The target is a class I SAM-dependent methyltransferase from Campylobacter.

Target sequence: MRRNGGGRLILLNNKNKSLKDIIGGTKVDAILSWGVLHLFTPNIVVNLLSEFKNHLNKNGKILVNFRTQNDSLKNDAINLEPNVYKVTKESHKDLLYTFYTLDMIKDLFEKADLKISSIDKETFSQNNGDIQNEFYITEAVHNS

Starting nanobody (VHH) sequence, numbered sequentially along the chain: EVQLVESGGGLVQAGGSLRLSCVASGIDIDYSIMAWYRQPPGNERDWVATIFLDATSYADSVKGRFTVSRDNAKNTLYLQMNSLEPEDTATYYCWDFFNDIWGQGTLVTVSS

The two are predicted to dock like this:
Amino acid sequence: MRRNGGGRLILLNNKNKSLKDIIGGTKVDAILSWGVLHLFTPNIVVNLLSEFKNHLNKNGKILVNFRTQNDSLKNDAINLEPNVYKVTKESHKDLLYTFYTLDMIKDLFEKADLKISSIDKETFSQNNGDIQNEFYITEAVHNS
Amino acid sequence: EVQLVESGGGLVQAGGSLRLSCVASGIDIDYSIMAWYRQPPGNERDWVATIFLDATSYADSVKGRFTVSRDNAKNTLYLQMNSLEPEDTATYYCWDFFNDIWGQGTLVTVSS
């Protein structure tokens, strides 16, 4: 099955157990969420991060990305609320996207009671340059 | 094989309610991003609602009237539609974000 250019959620633990084990209270060593969190408003993302934290082992890591204000999908998007847009590019199915600043990201993790260990920025092109993706890549851990 | 099958559509008068179902097979919806879309007659497909874990998101046109939910034991996605209006008339589709799989749709007609 070919995956589209959208997001993924990959949950890793030292036993390679399925996502169903998390519902049963099993915690994981790493949570990777790629191309997912921008599909939700910031308040909803706080709740998602809190859920990730609750399933994360003591020394575990969360690695997530957020679309920045410079992401090209914003260029043709229709603003609905501050930082929340309806993306009209054909391949993105008119989904709601939130585009983030660094201050917005710091606020999310503070509200979720998580410690940011790093924020990096990644830019890459798709579709012969038609789409210029820009993401903040954020690593977080439990607060001590 | 991944399949999504919608049901529960039909004819309803304005102000009425319907609950749509989307039964999934070949995937586990517990940890997917699932969405409802609708296509009004002669128009493009419009986003309605998204669910991921316990997080939900709604189009402004349905907020407060529609509720997306799921039953993980039945691997089924639901859309509870209340206070229906003629403008809600559409074919409703469920969609799995990660696999990019659509159901075949279920028709909802809201009469005045």
């Amino acid at each position: 099955m070919r995956r589209n250019g959208g997001g993924r959620l990959i949950l890793l633990n030292n036993k390679n157990k399925s996502l169903k084990d998390i519902i049963g209270g099993t915690k994981v060593d790493a949570i990777l969420s790629w191309g997912v969190l921008h599909l939700f408003t910031p308040n909803i993302v706080v709740n998602l991060l809190s859920e990730f934290k609750n399933h994360l082992n003591k020394n575990g890591k969360i690695l997530v990305n957020f679309r920045t204000q410079n992401d090209s999908l914003k260029n043709d998007a229709i603003n609905l609320e501050p930082n929340v847009y309806k993306v009209t590019k054909e391949s993105h199915k008119d989904l709601l996207y939130t585009f983030y600043t660094l201050d917005m990201i710091k606020d999310l993790f503070e509200k979720a009671d998580l410690k940011i260990s790093s924020i990096d920025k990644e830019t890459f092109s798709q579709n012969n340059g038609d789409i210029q993706n820009e993401f903040y890549i954020t690593e977080a851990v439990h607060n001590s | 094989e991944v399949q999504l099958v919608e049901s529960g559509g039909g004819l309803v008068q304005a102000g009425g309610s319907l609950r749509l179902s989307c039964v999934a097979s070949g995937i586990d919806i517990d940890y997917s991003i699932m969405a409802w879309y609708r296509q009004p007659p002669g128009n493009e497909r419009d986003w309605v609602a998204t669910i991921f874990l316990d997080a939900t998101s709604y189009a402004d046109s349905v907020k407060g009237r529609f509720t997306v939910s799921r039953d993980n034991a039945k691997n089924t996605l639901y859309l509870q539609m209340n206070s229906l209006e003629p403008e809600d008339t559409a074919t409703y589709y469920c969609w799995d974000f990660f696999n990019d799989i659509w159901g075949q749709g279920t028709l909802v007609t809201v009469s005045s």

All structures and outcomes described here are computed predictions, and none comes from a measurement of binding.

The first variant carries D100K, which reverses a charge in the binder's CDR3. The starting design, which is the initial incumbent, cannot be placed reliably on the target, so D100 has no assignable partner. The change likely makes a poorer binder than the incumbent. The lysine variant has no dependable placement either, leaving no contacts to explain the result, and D100 stays.

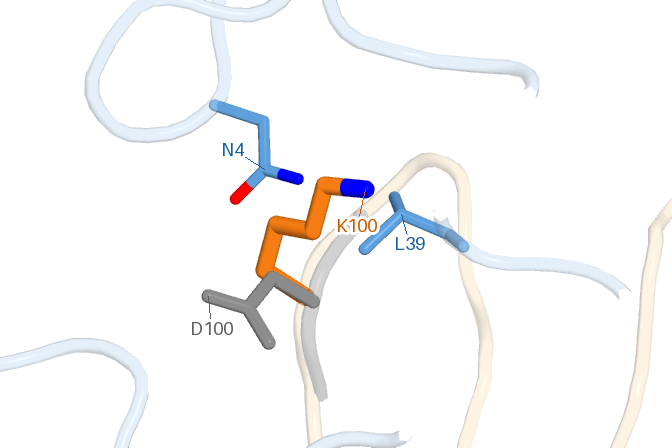
D100K is shown near target N4 and L39, with the old binder laid onto the new pose, the old side chain in gray, the new one in orange and target residues in blue. The close-ups each come from a single predicted structure, whose polar contacts are dashed; the text counts only contacts that most of the models share.

F52W enlarges an aromatic residue in CDR2 whose contacts are likewise undefined. With F52W in place, the target is predicted to be engaged worse than by the incumbent. The binding mode remains uncertain, so it is unclear whether the extra bulk of the indole is responsible. The binder keeps F52.

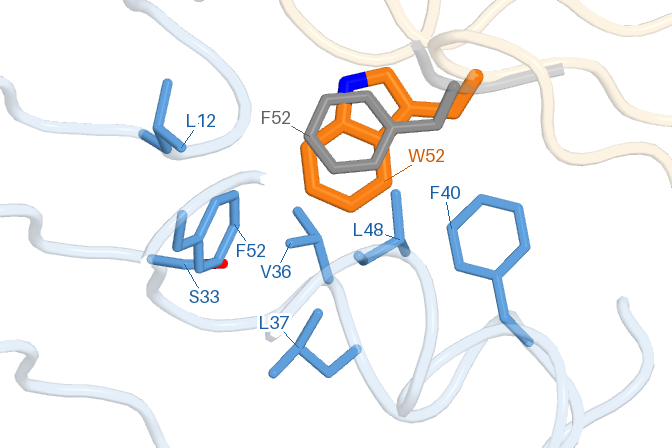
Binder change F52W is shown among target V36, L37, F40, L48 and the target's own F52.

A55Y and I101T together put a large aromatic side chain in CDR2 and a smaller, more polar one in CDR3, at positions with no established partners. The double mutant should bind the target less avidly than the incumbent. It finds no convincing orientation, and the loss cannot be assigned to either change alone. Both are dropped.

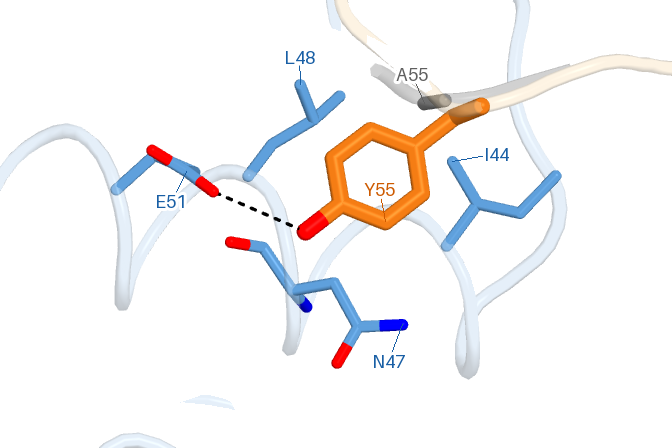
A55Y is shown with target I44, N47, L48 and E51.

S57F replaces a small polar CDR2 residue, also without defined contacts, with a hydrophobic ring. This variant is likely to bind the target less avidly than the incumbent. The added nonpolar surface does not settle the binder on any site, and no structural reason for the decline can be given. S57 is retained.

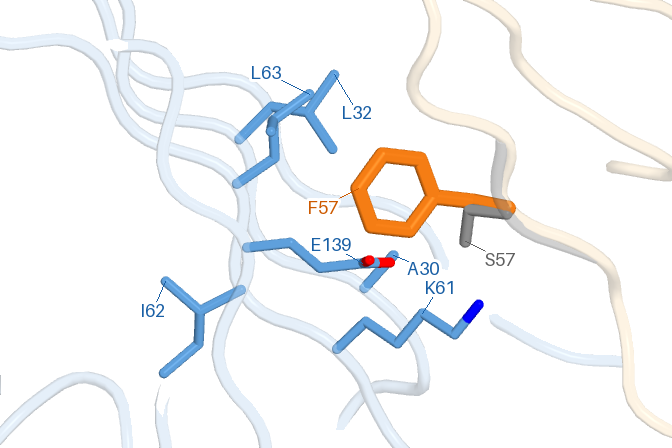
S57F is shown near target L32, K61, I62, L63 and E139, with the old binder laid onto the new pose.

F98Y adds a hydroxyl to a CDR3 phenylalanine whose position against the target is unresolved. The result is likely a better binder than the incumbent. The complex now has a defined arrangement, in which Y98 lightly brushes target G6 and R8. A ring with a polar tip plausibly suits this neighborhood of backbone and arginine better than a plain phenyl ring, although such slight contact is a weak basis for an explanation. The F98Y variant becomes the incumbent.

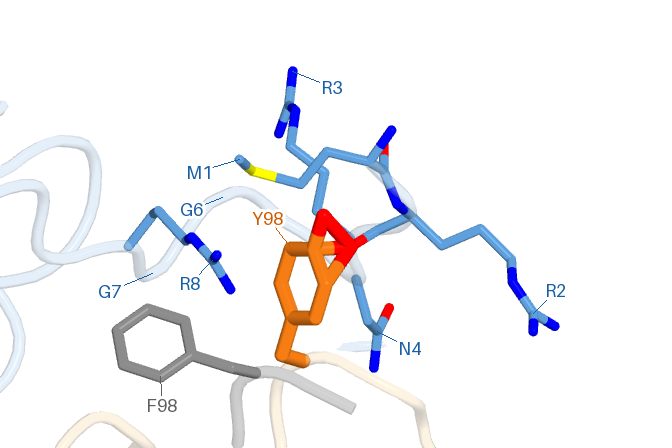
F98Y is shown beside the target's N-terminal segment, including R3, N4, G6, G7 and R8.

A55M lengthens a CDR2 side chain that, in the new incumbent, rests against target F40 and L48. With A55M in place, modelled engagement of the target is far worse than with the incumbent. The binder no longer holds a reliable position. Methionine is hydrophobic like these neighbors, so the likely difficulty is fitting a long, flexible chain where a methyl group sat. A55 stays.

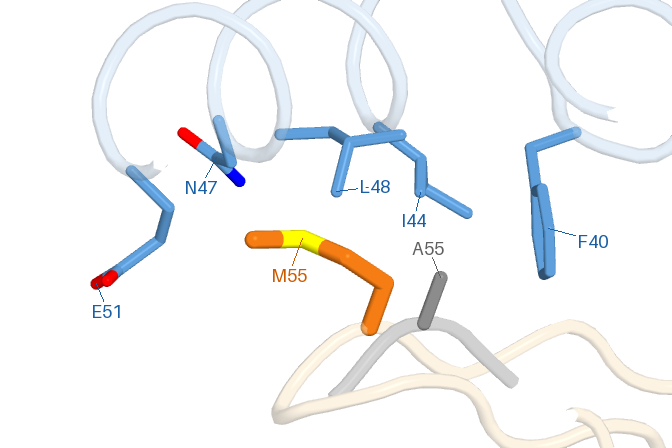
A55M is shown with target F40, I44, N47, L48 and E51.

Y31R alters a CDR1 tyrosine that lies against target L19 and I23 and hydrogen-bonds to the backbone of L19. The mutant should bind the target about as the incumbent does. R31 gives up those helix contacts and forms a main-chain hydrogen bond with L9, in a target strand. The gain may offset the loss, though a bond between backbones does not call for arginine in particular. The change is not carried forward.

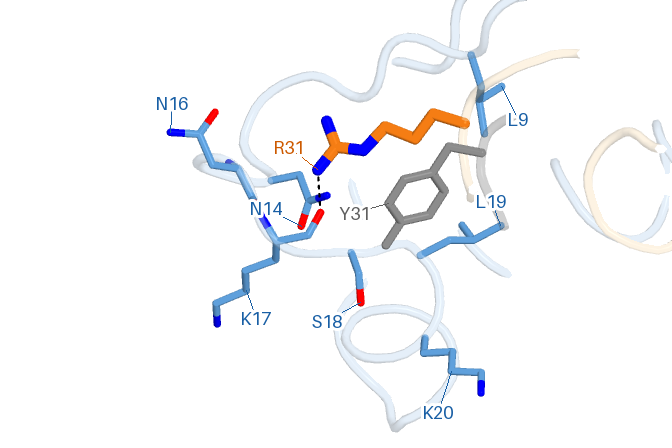
Y31R is shown with target L9, N14, N16, K17, S18, L19 and K20.

F97W and Y98L change adjacent CDR3 residues: F97 sits against target G7 and L95, while Y98 grazes G6 and R8. The variant is likely to bind the target less avidly than the incumbent. Its placement becomes uncertain. Tryptophan may be too large for the space at G7, or leucine may lack what the tyrosine offers near R8, but the two effects are not separated. Neither change is kept.

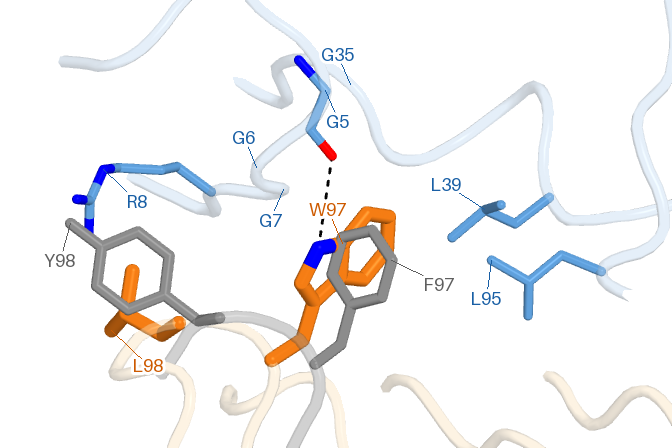
F97W and Y98L are shown with target G6, G7, R8, G35, L39 and L95.

A55G removes the methyl group with which the binder meets target F40 and L48. This likely gives a far poorer binder than the incumbent. Again, no trustworthy arrangement survives. Glycine presumably forfeits a small hydrophobic contact and loosens the loop. Together with the methionine and tyrosine variants, this suggests a position that needs a side chain but suits only a small one, and alanine remains.

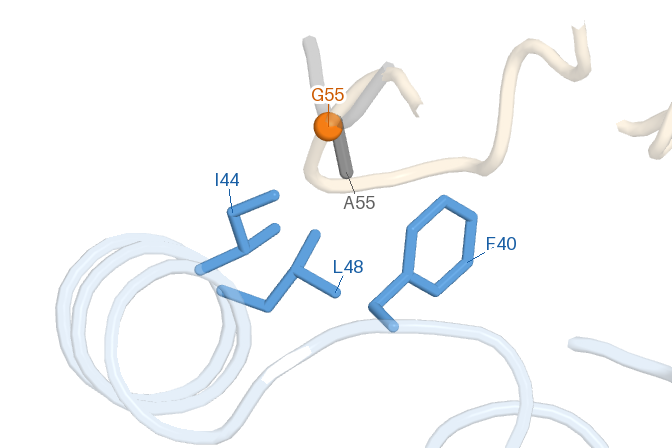
A55G is shown with target F40, I44 and L48, with the variant laid onto the earlier design's pose.

I33V trims one carbon from a CDR1 residue nestled against target G7, V36 and L39. With I33V in place, the target is predicted to be engaged far better than by the incumbent. V33 keeps the same neighbors and adds a main-chain hydrogen bond with G7, while binder F97 gains a backbone hydrogen bond to target N4. The shorter side chain probably lets the chains approach closely enough for their backbones to pair without sacrificing hydrophobic contact. The incumbent now carries I33V and F98Y.

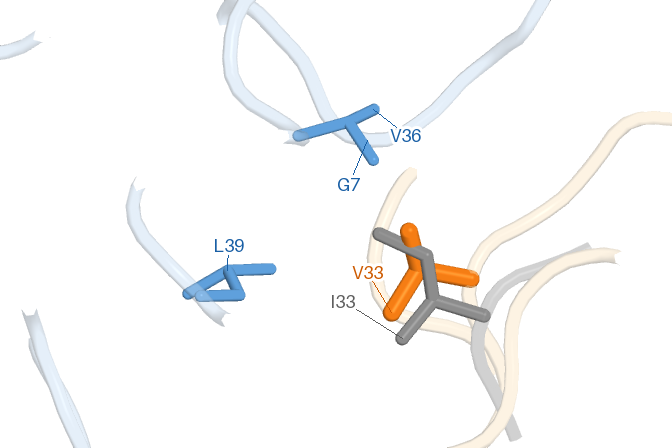
I33V is shown with target G7, V36 and L39.

S57G strips the side chain from a CDR2 serine that leans on target F40. The mutant should bind the target far less avidly than the incumbent. G57 makes no consistent contact, and the binder shifts. The main-chain bonds from binder Y31 to target L9 and from binder V33 to target G7 disappear, as does the packing of V33 against G7, and binder E44 comes close to the like-charged target D94. A more flexible CDR2 may no longer support the orientation that CDR1 needs. The serine is kept.

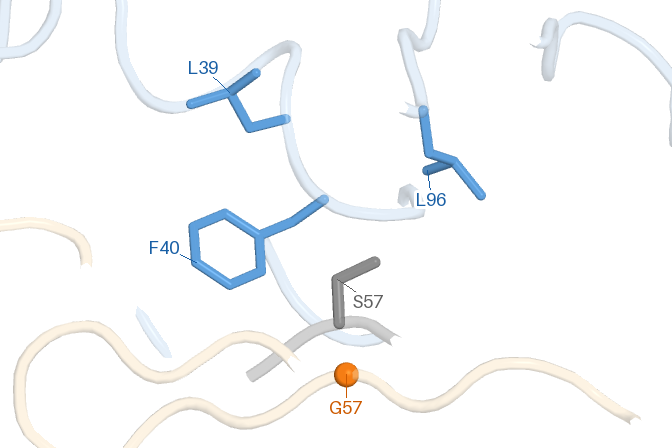
S57G is shown with target L39, F40 and L96.

S32L in CDR1 and I51N in CDR2 are introduced together, at positions that only skim target G7 and F40, respectively. The variant is likely to bind the target more avidly than the incumbent. L32 now lies against target R8, while N51 stays at the margin of F40. Binder F52 gains contact with the target's own F52, and binder S57 loses its close packing with F40. Leucine may suit the aliphatic stretch of the arginine side chain, but neither change is tested alone, so the credit cannot be divided. Both join I33V and F98Y in the incumbent.

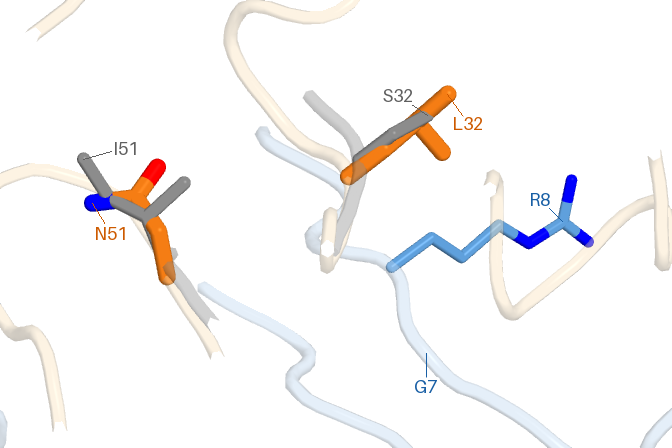
The S32L and I51N variant is shown with target G7 and R8.

N51D converts the new asparagine, in only glancing contact with target F40, into an acid of similar shape. The change likely yields a poorer binder than the incumbent. D51 remains just as peripheral, but the contact between binder F52 and target F52 is lost. Since uncharged isoleucine and asparagine are both accommodated here, the charge may disturb how CDR2 presents the neighboring ring. N51 is retained.

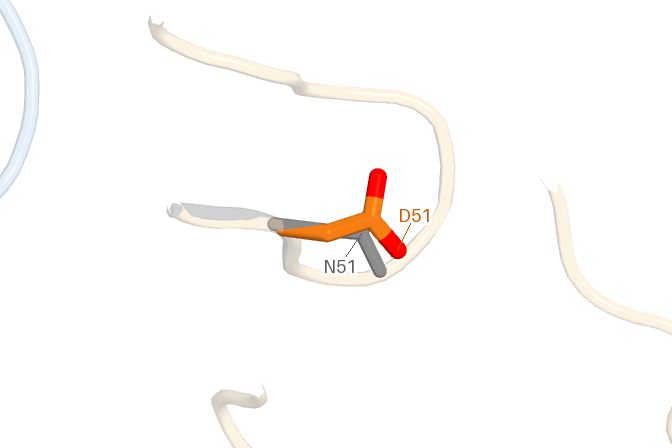
N51D is shown with no target residue close enough to be drawn.

S57D places a carboxylate where the binder's serine now lightly touches target L39, F40 and I44. With S57D in place, the target is expected to be engaged worse than by the incumbent. D57 presses more closely against F40 and I44, but a charged group probably pays a desolvation cost beside these nonpolar side chains. Serine, which also fares better than phenylalanine and glycine, stays.

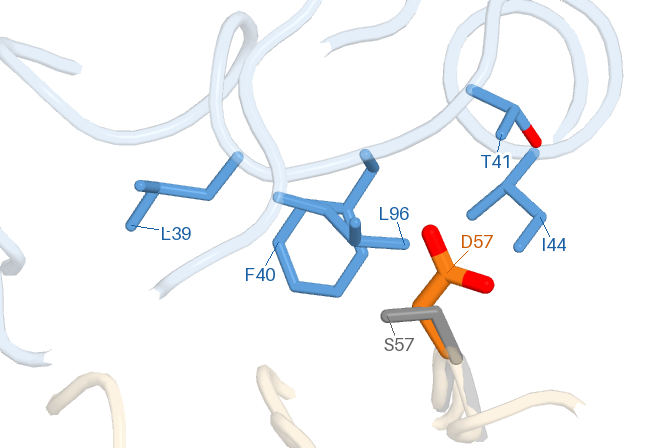
S57D is shown with target L39, F40, T41, I44 and L96.

V33I restores the original residue where the binder's valine contacts target G7, V36 and L39 and pairs with the backbone of G7. The revertant should bind the target less avidly than the incumbent. I33 keeps the nonpolar contacts but loses the hydrogen bond, and the contacts of binder L32 with target R8 and of binder F52 with target F52 go too. This supports the inference that one extra carbon holds the two surfaces apart. Valine remains.

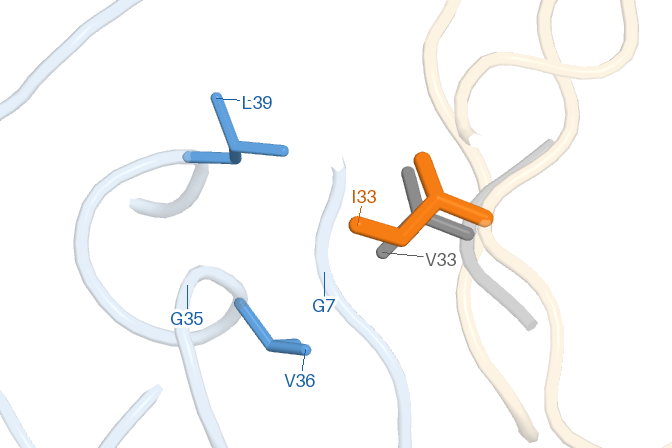
V33I is shown with target G7, G35, V36 and L39.

D30N neutralizes a CDR1 aspartate that just reaches target I23. The variant is likely to bind the target about as well as the incumbent. N30 has no persistent partner, which suggests that the charge at this edge of the interface matters little. The incumbent is unchanged.

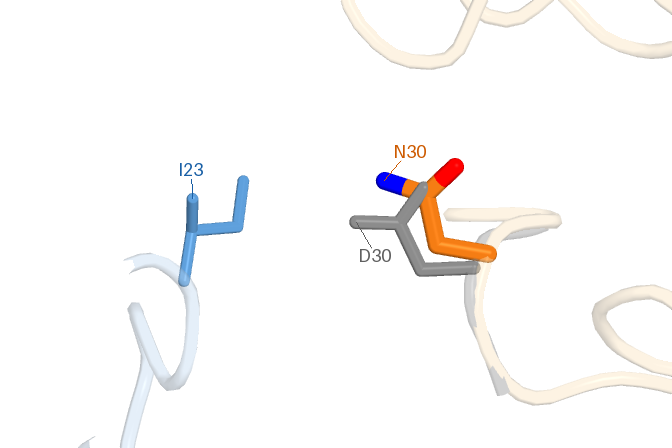
D30N is shown with target I23.

D100P puts a proline in CDR3 in place of an aspartate that forms a salt bridge with target K93. The result is likely a far poorer binder than the incumbent. P100 has no stable contact, and the surrounding interactions with K93 unravel: binder Y37 loses both its packing and its hydrogen bond to the lysine's backbone, and binder W95 also disengages from it. Binder E44 pairs with K93 instead, while binder W47 meets target D94 and binder D46 comes unfavorably near that same acid. Loss of the negative charge would also fit the D100K result, and proline may additionally distort the loop. D100 is kept.

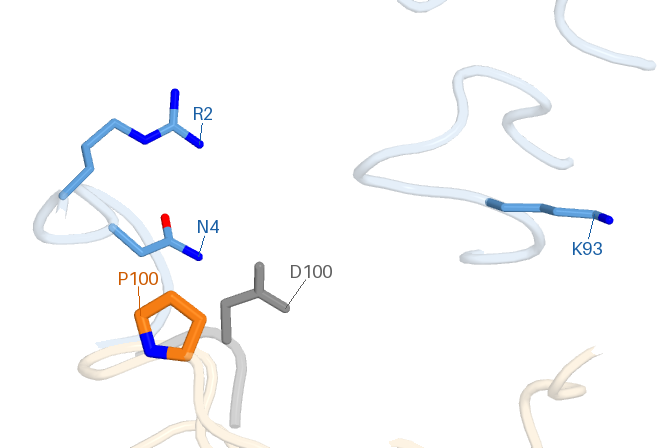
D100P is shown with target R2, N4 and K93.

A55W substitutes an indole-bearing side chain for the binder methyl group that sits against target F40 and L48. With A55W in place, predicted engagement of the target is worse than with the incumbent. W55 lies along target I44, N47 and L48 and hydrogen-bonds to E51, and binder D30 picks up target K20, but position 55 no longer meets F40. The new contacts apparently do not make up for the close fit of alanine, in keeping with the other variants at this position. The change is dropped.

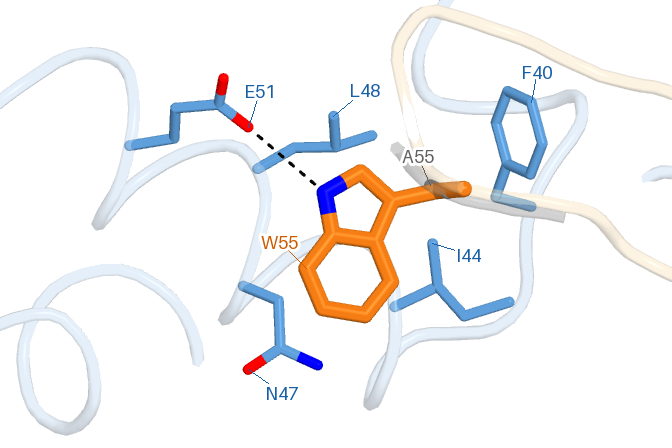
A55W is shown with target F40, I44, N47, L48 and E51.

The best design overall carries S32L, I33V, I51N and F98Y. It is predicted to bind far better than the starting nanobody, and its interface is modelled with confidence.

Final sequence: EVQLVESGGGLVQAGGSLRLSCVASGIDIDYLVMAWYRQPPGNERDWVATNFLDATSYADSVKGRFTVSRDNAKNTLYLQMNSLEPEDTATYYCWDFYNDIWGQGTLVTVSS

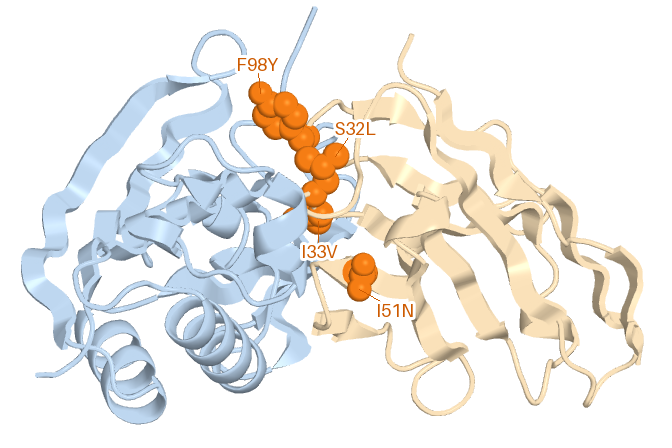
The whole final complex is shown with the target in pale blue, the binder in pale orange and the side chains that differ from the start as orange spheres.

Against this target, the predictions favor a binder whose CDR1 backbone can pair with the N-terminal strand, with binder Y31 bonding to target L9 and binder V33 to target G7. Position 33 needs a compact hydrophobic side chain that still reaches target V36 and L39, and valine outperforms isoleucine in both backgrounds examined. Binder L32 lies against target R8, although its benefit is seen only together with N51. Positions 30 and 31 tolerate the changes tried. In CDR3, F97 covers target N4, G6, G7, L39 and L95, and position 98 favors tyrosine, which in the final model hydrogen-bonds to target R3 and R8.

On the hydrophobic helical surface around target F40 and L48, the predictions favor phenylalanine at binder position 52, alanine at 55 and a small, neutral serine at 57, supported by binder T50 and L53. Target K93 is best met by an acid at binder position 100, with the binder's aromatic Y37, W95 and W102 gathered around the lysine and W47 against neighboring target L95 and L96.

The predictions disfavor extra bulk at binder positions 33, 52, 55 and 57, glycine at 55 or 57, a negative charge at 51 or 57, and lysine or proline at 100. Added contacts alone do not ensure a better predicted binder, and the favored side chains appear to be those that fit closely enough to let the two backbones meet.